Scientist: The target is high-potential iron-sulfur protein, and the site is mostly loops, with greasy side chains lying among hydroxyls, lysines and exposed backbone. How does a nanobody cover the nonpolar parts without leaving the polar groups stripped of water and unpaired?

The target sequence is: MKTSRRHFLMLSVGMSSSLMLSRIAFADTADTLSEADPKAQAVGYKEDASMVDKAKFPAYTAGQTCANCSLFQGKATDTYGGCTLFGDKQVAARGWCSSYSNM

The starting nanobody is: EVQLVESGGGLVQPGGSLTLSCAASGFIENILLMAWYRQAPGKKRELVAGIPSDGWTNYMDSVKGRFTISRDNAKNSVYLQMNSLRAEDTAVYYCARWDLIIGPLPYVKTSWGQGTLVTVSS

Structure prediction before any mutation:
Amino acid sequence: MKTSRRHFLMLSVGMSSSLMLSRIAFADTADTLSEADPKAQAVGYKEDASMVDKAKFPAYTAGQTCANCSLFQGKATDTYGGCTLFGDKQVAARGWCSSYSNM
Amino acid sequence: EVQLVESGGGLVQPGGSLTLSCAASGFIENILLMAWYRQAPGKKRELVAGIPSDGWTNYMDSVKGRFTISRDNAKNSVYLQMNSLRAEDTAVYYCARWDLIIGPLPYVKTSWGQGTLVTVSS
Repeated sequence: MKTSRRHFLMLSVGMSSSLMLSRIAFADTADTLSEADPKAQAVGYKEDASMVDKAKFPAYTAGQTCANCSLFQGKATDTYGGCTLFGDKQVAARGWCSSYSNM
Repeated sequence: EVQLVESGGGLVQPGGSLTLSCAASGFIENILLMAWYRQAPGKKRELVAGIPSDGWTNYMDSVKGRFTISRDNAKNSVYLQMNSLRAEDTAVYYCARWDLIIGPLPYVKTSWGQGTLVTVSS
């Protein structure tokens, strides 16, 4: 059993480093706005506009999505794109929030 | 109701500078985003610069390094400093503002100004 060595700590450090790198890499690539984010909740953001609660957001009209919103920074054909309101995050093109504007 | 009044537009030579101002009246408690848009004749209205409440400013590519958006919360104002102006910057510039209205049914209110004309010509 190798765990009885005096250098047991070195093996544990190697395992921890690998896990830390995996967590860092995952966080760097997962930069989409969560519906659970407090800012997203404040404006009622949904990744799927069909899930919007019209009783809570009576201004919502079918056909309104991030893809046709004035704040959307992606192309109309992108699945995800930037949003001026959520600077460093990506929003779903088929999503919606109460900041929707189409001028 | 929030009213937005733009000022600072005018005629300027290429390479010149202008500062656009947008003053808000009818103060709203929770500002989400202030932005400048522009619309040239025959073109779509396009986002020029935005400053959300978290301070993550963003700019369209063609104005990066030449334009700077800023705000003065004490004066309820947003500014667009426009340097190294080009003929392609000729447009009507609009101030826009998104506010979160707190209440039993919270909602986001979008407000637009009437626009200020910027002409860049020799």

Colleague: We can compare variants, numbering each chain sequentially. All the structures and outcomes here are computed predictions, untested by experiment.

Scientist: Take the binder substitutions W56→T and W98→T. In CDR2, W56 lies against target G87 and D88 and hydrogen-bonds to the G87 backbone. In CDR3, W98 touches target L71 and S99 and bonds to the S99 backbone.

Colleague: That design ranks worse, so the start remains the current lead. It has no reliable placement on the target. Threonines probably cover too little of the surface left by two tryptophans, though neither substitution can be blamed alone.

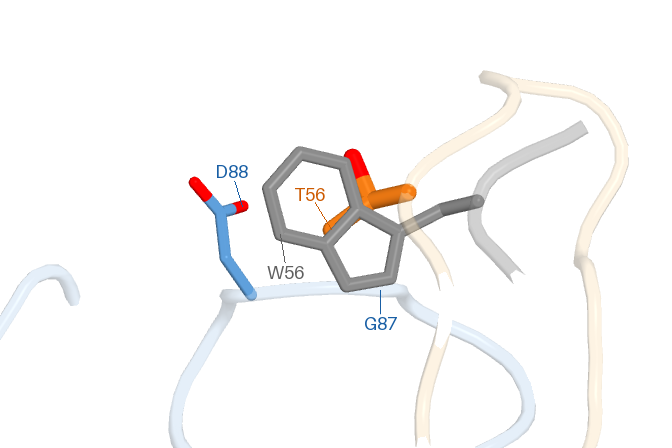
W56→T is shown near target G87 and D88, with the old side chain gray, the new one orange and target residues blue. Only one of the repeated predictions is pictured each time, with dashes for its possible hydrogen bonds; some don't hold up in repeat predictions, and the text doesn't count them.

Scientist: What about W98→Y with V108→T? V108, also in CDR3, rests against target V43, S98 and S99.

Colleague: Predicted binding is stronger, and this becomes the current lead. Y98 keeps target L71 and hydrogen-bonds to target S101, while T108 bonds to target S98 and S99. Binder L105 also gains contact with target K56. The new hydroxyls seem to suit this serine-rich loop, but the credit belongs to the pair.

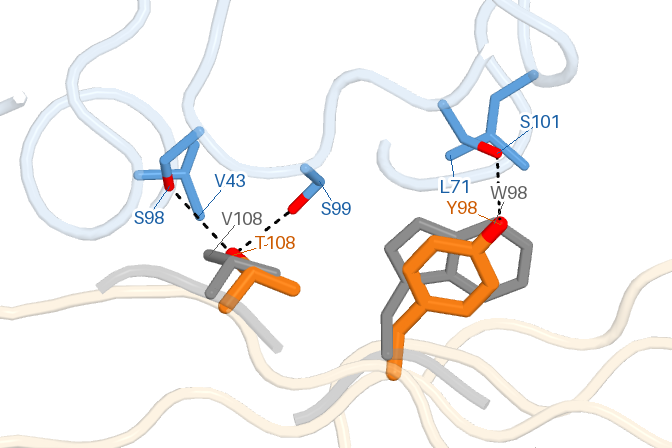
V108→T and W98→Y appear with target V43, L71, S98, S99 and S101.

Scientist: Suppose we combine N58→L and T108→H. N58 in CDR2 hydrogen-bonds to target Q73 and T84, and T108 has those serine partners.

Colleague: It ranks far worse, and how it would sit is uncertain. Leucine's side chain cannot hydrogen-bond and histidine is much bulkier than threonine, so both polar patches may be disrupted.

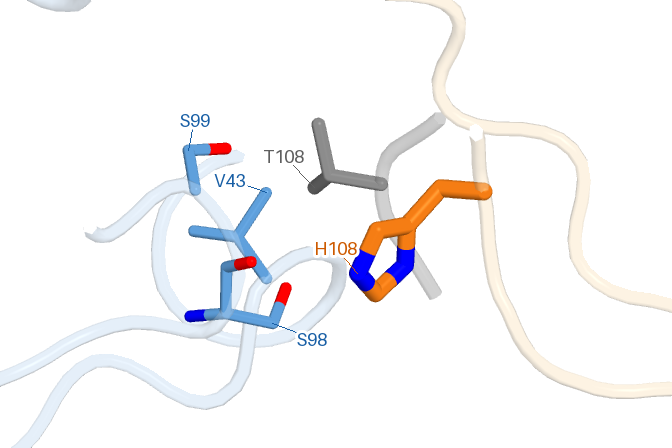
T108→H is laid onto the earlier design's pose beside target V43, S98 and S99.

Scientist: And G50→S alone? That CDR2 glycine only grazes target T84.

Colleague: This is expected to be a much weaker binder, with no dependable bound arrangement. There may be no room for even a small side chain, or the backbone may need glycine's freedom.

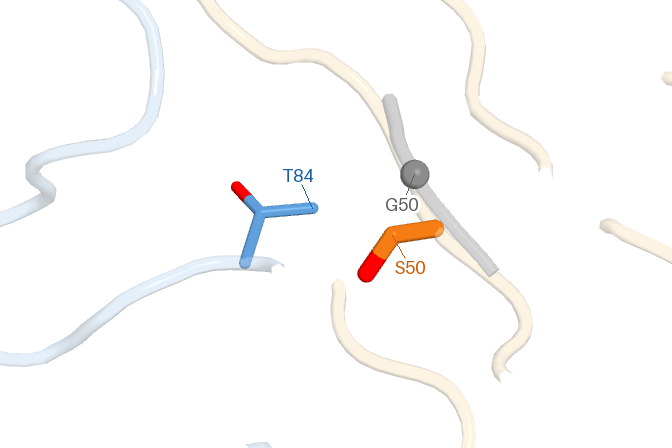
G50→S is shown next to target T84.

Scientist: How do W56→K and Y98→I fare? W56 contacts target G87 and D88, while Y98 spans target L71 and S101.

Colleague: They rank worse than the current lead, and their contacts can't be assigned with confidence. Isoleucine stays nonpolar but lacks tyrosine's reach and hydroxyl, a plausible cost. The lysine's share is unresolved.

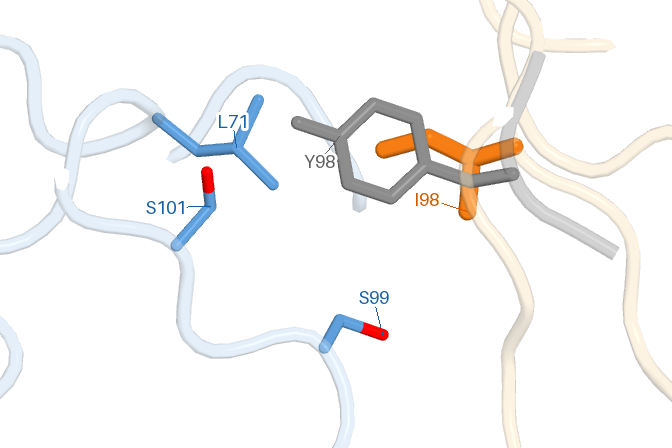
Y98→I appears among target L71, S99 and S101.

Scientist: Consider Y98→R and L105→R, replacing the ring on target L71 and the CDR3 leucine against target K56.

Colleague: Predicted binding is much weaker, and no clear complex emerges. One arginine would put charge against a leucine and the other would approach a like-charged lysine. Either could be unfavorable.

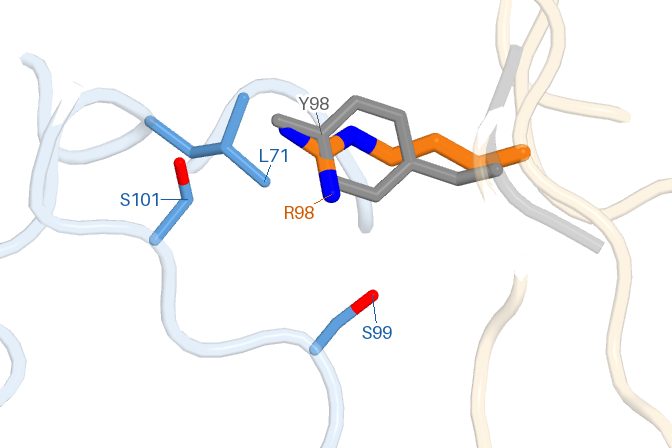
Y98→R is drawn with target L71, S99 and S101.

Scientist: What does G50→N do at that light contact with target T84?

Colleague: The design ranks far worse and finds no convincing position. Asparagine can adopt some backbone shapes typical of glycine, so this hints that space is the constraint.

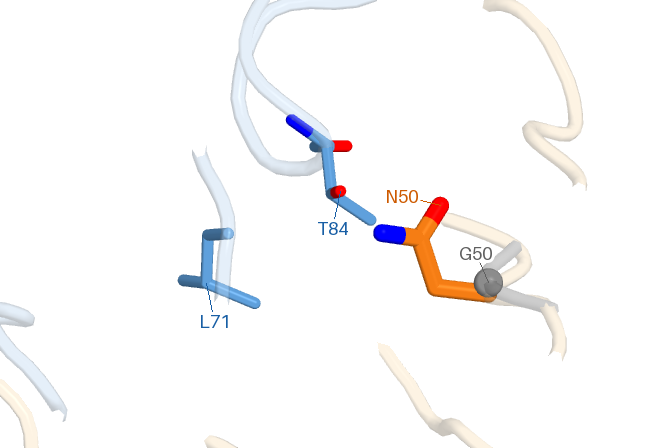
G50→N is overlaid on the earlier design's pose near target L71 and T84.

Scientist: Y98→H keeps an aromatic ring where tyrosine meets target L71 and S101. How does it compare?

Colleague: It is expected to be a weaker binder. H98 still touches target L71, but the bond to S101 disappears, as does the contact of binder Y37 with target S70. As a single substitution, it suggests that the reach of tyrosine's hydroxyl matters.

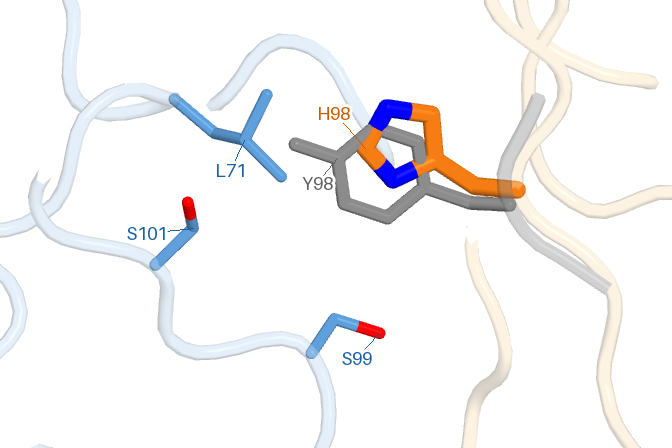
Y98→H is shown with target L71, S99 and S101.

Scientist: What about T57→P? That CDR2 threonine has no consistent contact with the target.

Colleague: It ranks better and is carried forward in the current lead. Proline makes no lasting contact either, and binder W56 loses its packing against target G87, so the contacts don't explain the gain. Proline might restrict the loop to a useful shape.

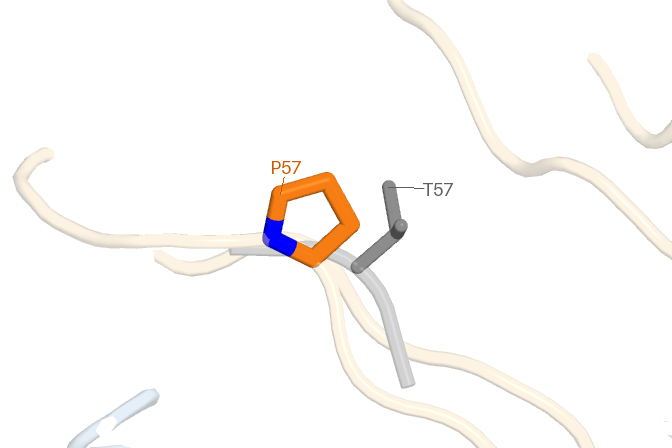
T57→P is shown with no target residue close enough to draw.

Scientist: On that background, try G50→Q, again at the glycine skimming target T84.

Colleague: Predicted binding is far weaker, with the binder's placement unresolved. Serine, asparagine and glutamine all behave alike, which fits a position too cramped for a side chain.

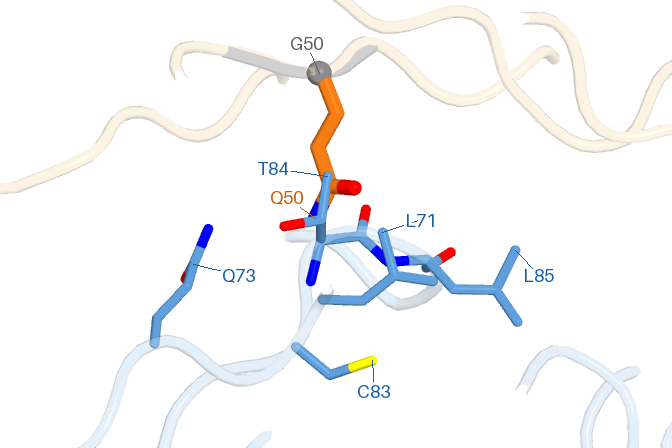
G50→Q is laid onto the earlier design's pose among target L71, Q73, C83, T84 and L85.

Scientist: And L33→A with T108→L? L33 in CDR1 sits against target L71 and T84, and T108 bonds to target S98 and S99.

Colleague: That pair ranks far worse. A33 touches target T84 and L85 but misses L71, and L108 trades the serine bonds for target V43 and L85. Other contacts shift too: binder L47 leaves target T84, and binder N58 loses its bond to that residue's backbone. The new nonpolar contacts apparently cannot replace the original fit.

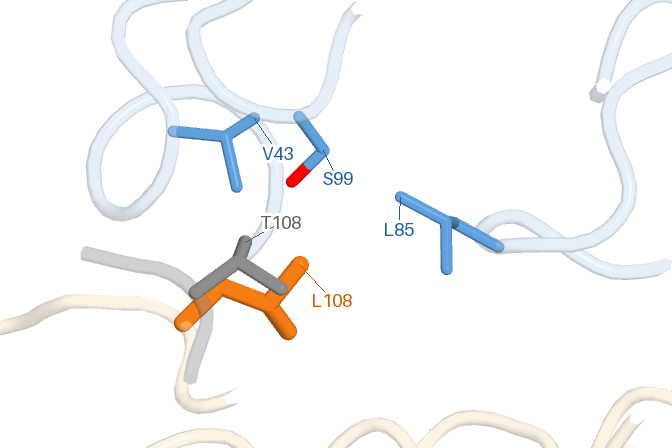
T108→L appears with target V43, L85 and S99, the old binder laid onto the new pose.

Scientist: What happens to Y98→H with P57 present? The tyrosine still contacts target L71 and S101.

Colleague: It ranks worse here too. Histidine keeps target L71 and lacks the S101 bond, while binder K44 gains contact with target M103. Losing the same bond on both backgrounds strengthens the case for tyrosine's hydroxyl.

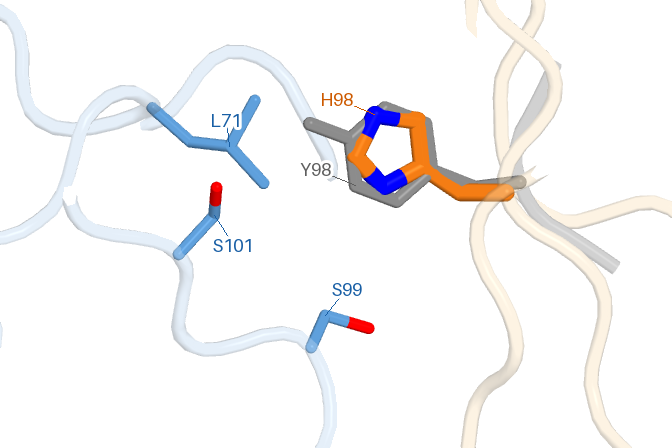
Y98→H is drawn beside target L71, S99 and S101.

Scientist: Take L32→V and L100→I. L32 in CDR1 touches target V43, and L100 in CDR3 touches target A42, both on a helix.

Colleague: The result is expected to be a much weaker binder. V32 contacts target L85 instead, and I100 meets target A42 and V43. Those modest changes hardly explain so large a drop. Both new residues branch close to the backbone, which might strain the loops.

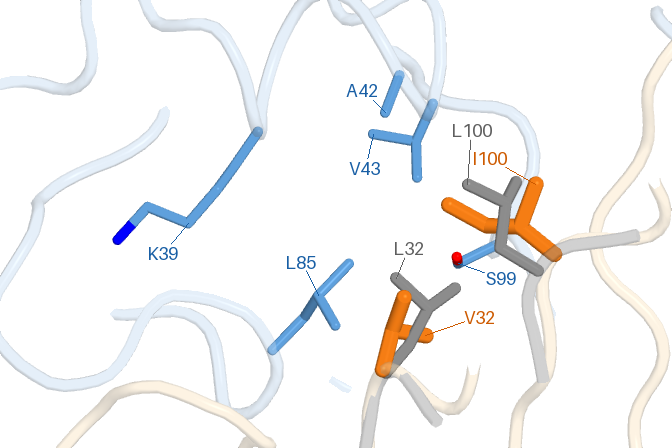
L32→V and L100→I appear with target K39, A42, V43, L85 and S99.

Scientist: How about L33→Y and N58→K? L33 covers target L71 and T84, and N58 bonds to target Q73 and to both the side chain and backbone of T84.

Colleague: This design ranks far worse, without a trustworthy bound structure. Tyrosine may overfill the leucine's space, and lysine cannot both donate and accept hydrogen bonds as an amide does. Their effects can't be separated.

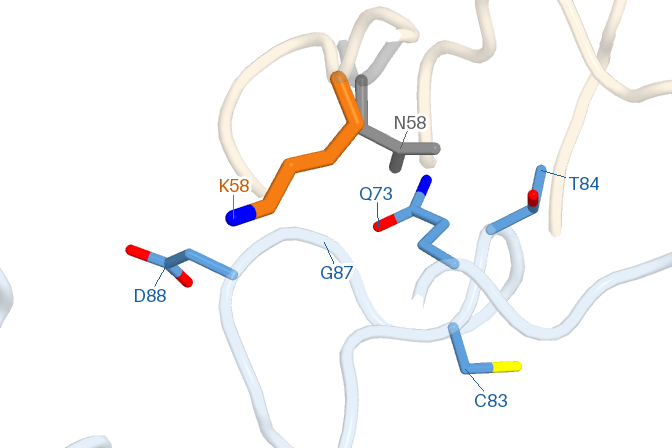
N58→K is shown near target Q73, C83, T84, G87 and D88.

Scientist: And S53→R, where the CDR2 serine just brushes target K39?

Colleague: Predicted binding is weaker. The arginine finds no stable partner on the target. Its positive charge may be unwelcome near that lysine, which forms a salt bridge with binder D54 in the starting design.

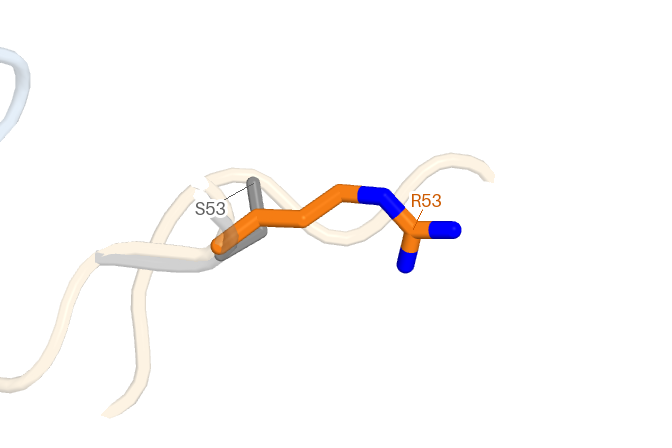
S53→R is shown with the old binder laid onto the new pose and no target residue near enough to draw.

Scientist: L105 lies against target K56 and P58. What does L105→F do?

Colleague: It ranks about the same, so the current lead keeps leucine. Phenylalanine touches the same residues, suggesting that either nonpolar side chain serves and the ring adds little.

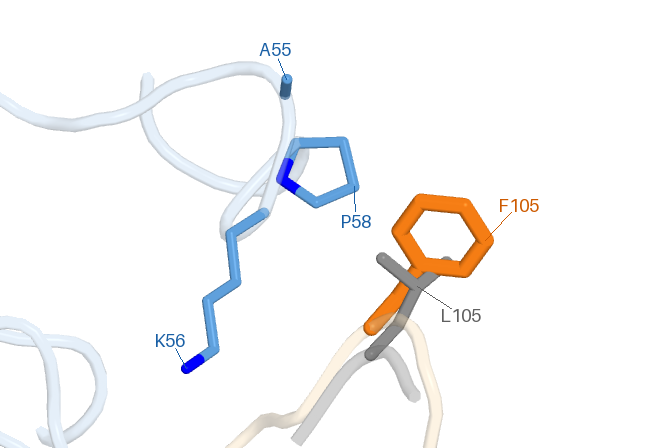
L105→F appears beside target A55, K56 and P58.

Scientist: Consider P52→E. This CDR2 proline makes glancing contact with target K39, T84, L85 and G87.

Colleague: Much weaker binding is predicted, and the orientation is uncertain. Although target K39 offers an opposite charge, glutamate would probably be crowded against the uncharged loop residues. Proline's backbone constraint is also lost.

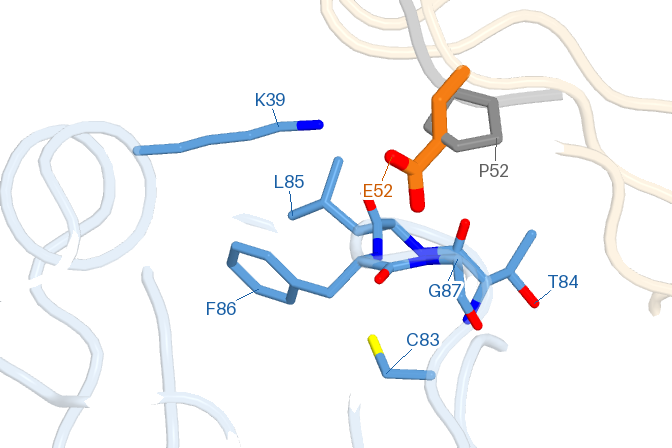
P52→E is overlaid on the earlier design's pose near target K39 and C83 through G87.

Scientist: What about Y59→F, at a CDR2 tyrosine with no regular target contact?

Colleague: The ranking is essentially unchanged, and tyrosine stays. F59 only grazes target Q73, so this hydroxyl seems to matter little.

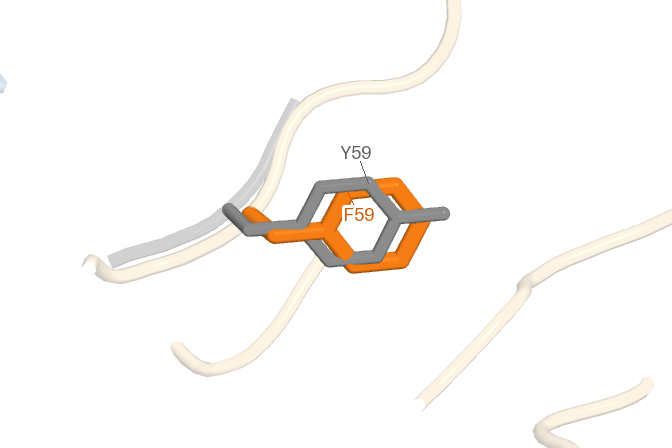
Y59→F is shown with no target residue within drawing distance.

Scientist: And W56→L with Y107→G? W56 now only skims target G87, and Y107 in CDR3 has no persistent contact.

Colleague: This is expected to be a stronger binder, and it becomes the current lead. L56 makes no sustained contact, while G107 lightly meets target F57 and S98. The contacts explain little. Removing bulk may let the loops settle closer, but neither substitution is tested alone.

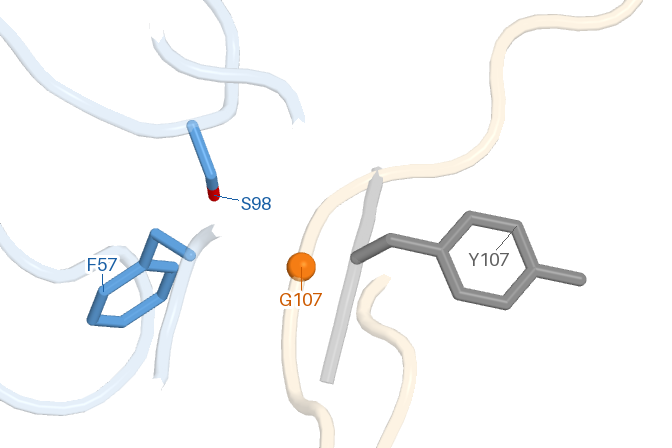
Y107→G is drawn with target F57 and S98.

Scientist: Which design is best overall?

Colleague: That one, carrying W56→L, T57→P, W98→Y, Y107→G and V108→T. It ranks far better than the start, and its interface is predicted with confidence.

Its sequence is: EVQLVESGGGLVQPGGSLTLSCAASGFIENILLMAWYRQAPGKKRELVAGIPSDGLPNYMDSVKGRFTISRDNAKNSVYLQMNSLRAEDTAVYYCARYDLIIGPLPGTKTSWGQGTLVTVSS

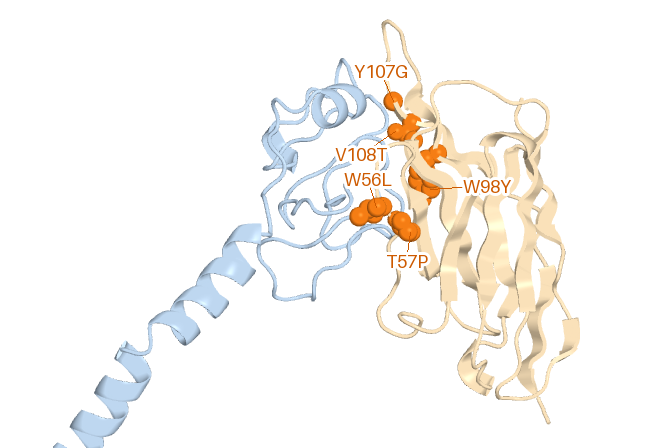
The whole final complex shows the target in pale blue and the binder in pale orange, with side chains that differ from the start as orange spheres.

Scientist: So what does this target want from a binder?

Colleague: The predictions favor neutral hydrogen-bonding groups of suitable length beside snug nonpolar contacts. Binder Y98 sets its ring on target L71 and its hydroxyl on S101. The small hydroxyl side chain of binder T108 pairs with target S98 and S99, and the amide of binder N58 with target Q73 and T84. Of these positions, only 98 has support from a single substitution.

Around them, binder leucines 32, 33, 47 and 100 cover target A42, V43, L71, T84 and L85, and binder P106 meets target F57. Binder D54 supplies a negative charge for target K39. The framework takes part as well, with Y37 against target S70 and K44, R45 and W112 around target M103.

The predictions also favor keeping binder G50 and P52, placing proline at 57, and pairing leucine at 56 with glycine at 107, while phenylalanine is tolerated at 59 or 105. They disfavor added bulk at 50, new positive charges near the target's lysines, and designs that give up the hydrogen bonds or reshape the leucines at 32, 33 and 100. A residue that hardly contacts the target can still be difficult to replace.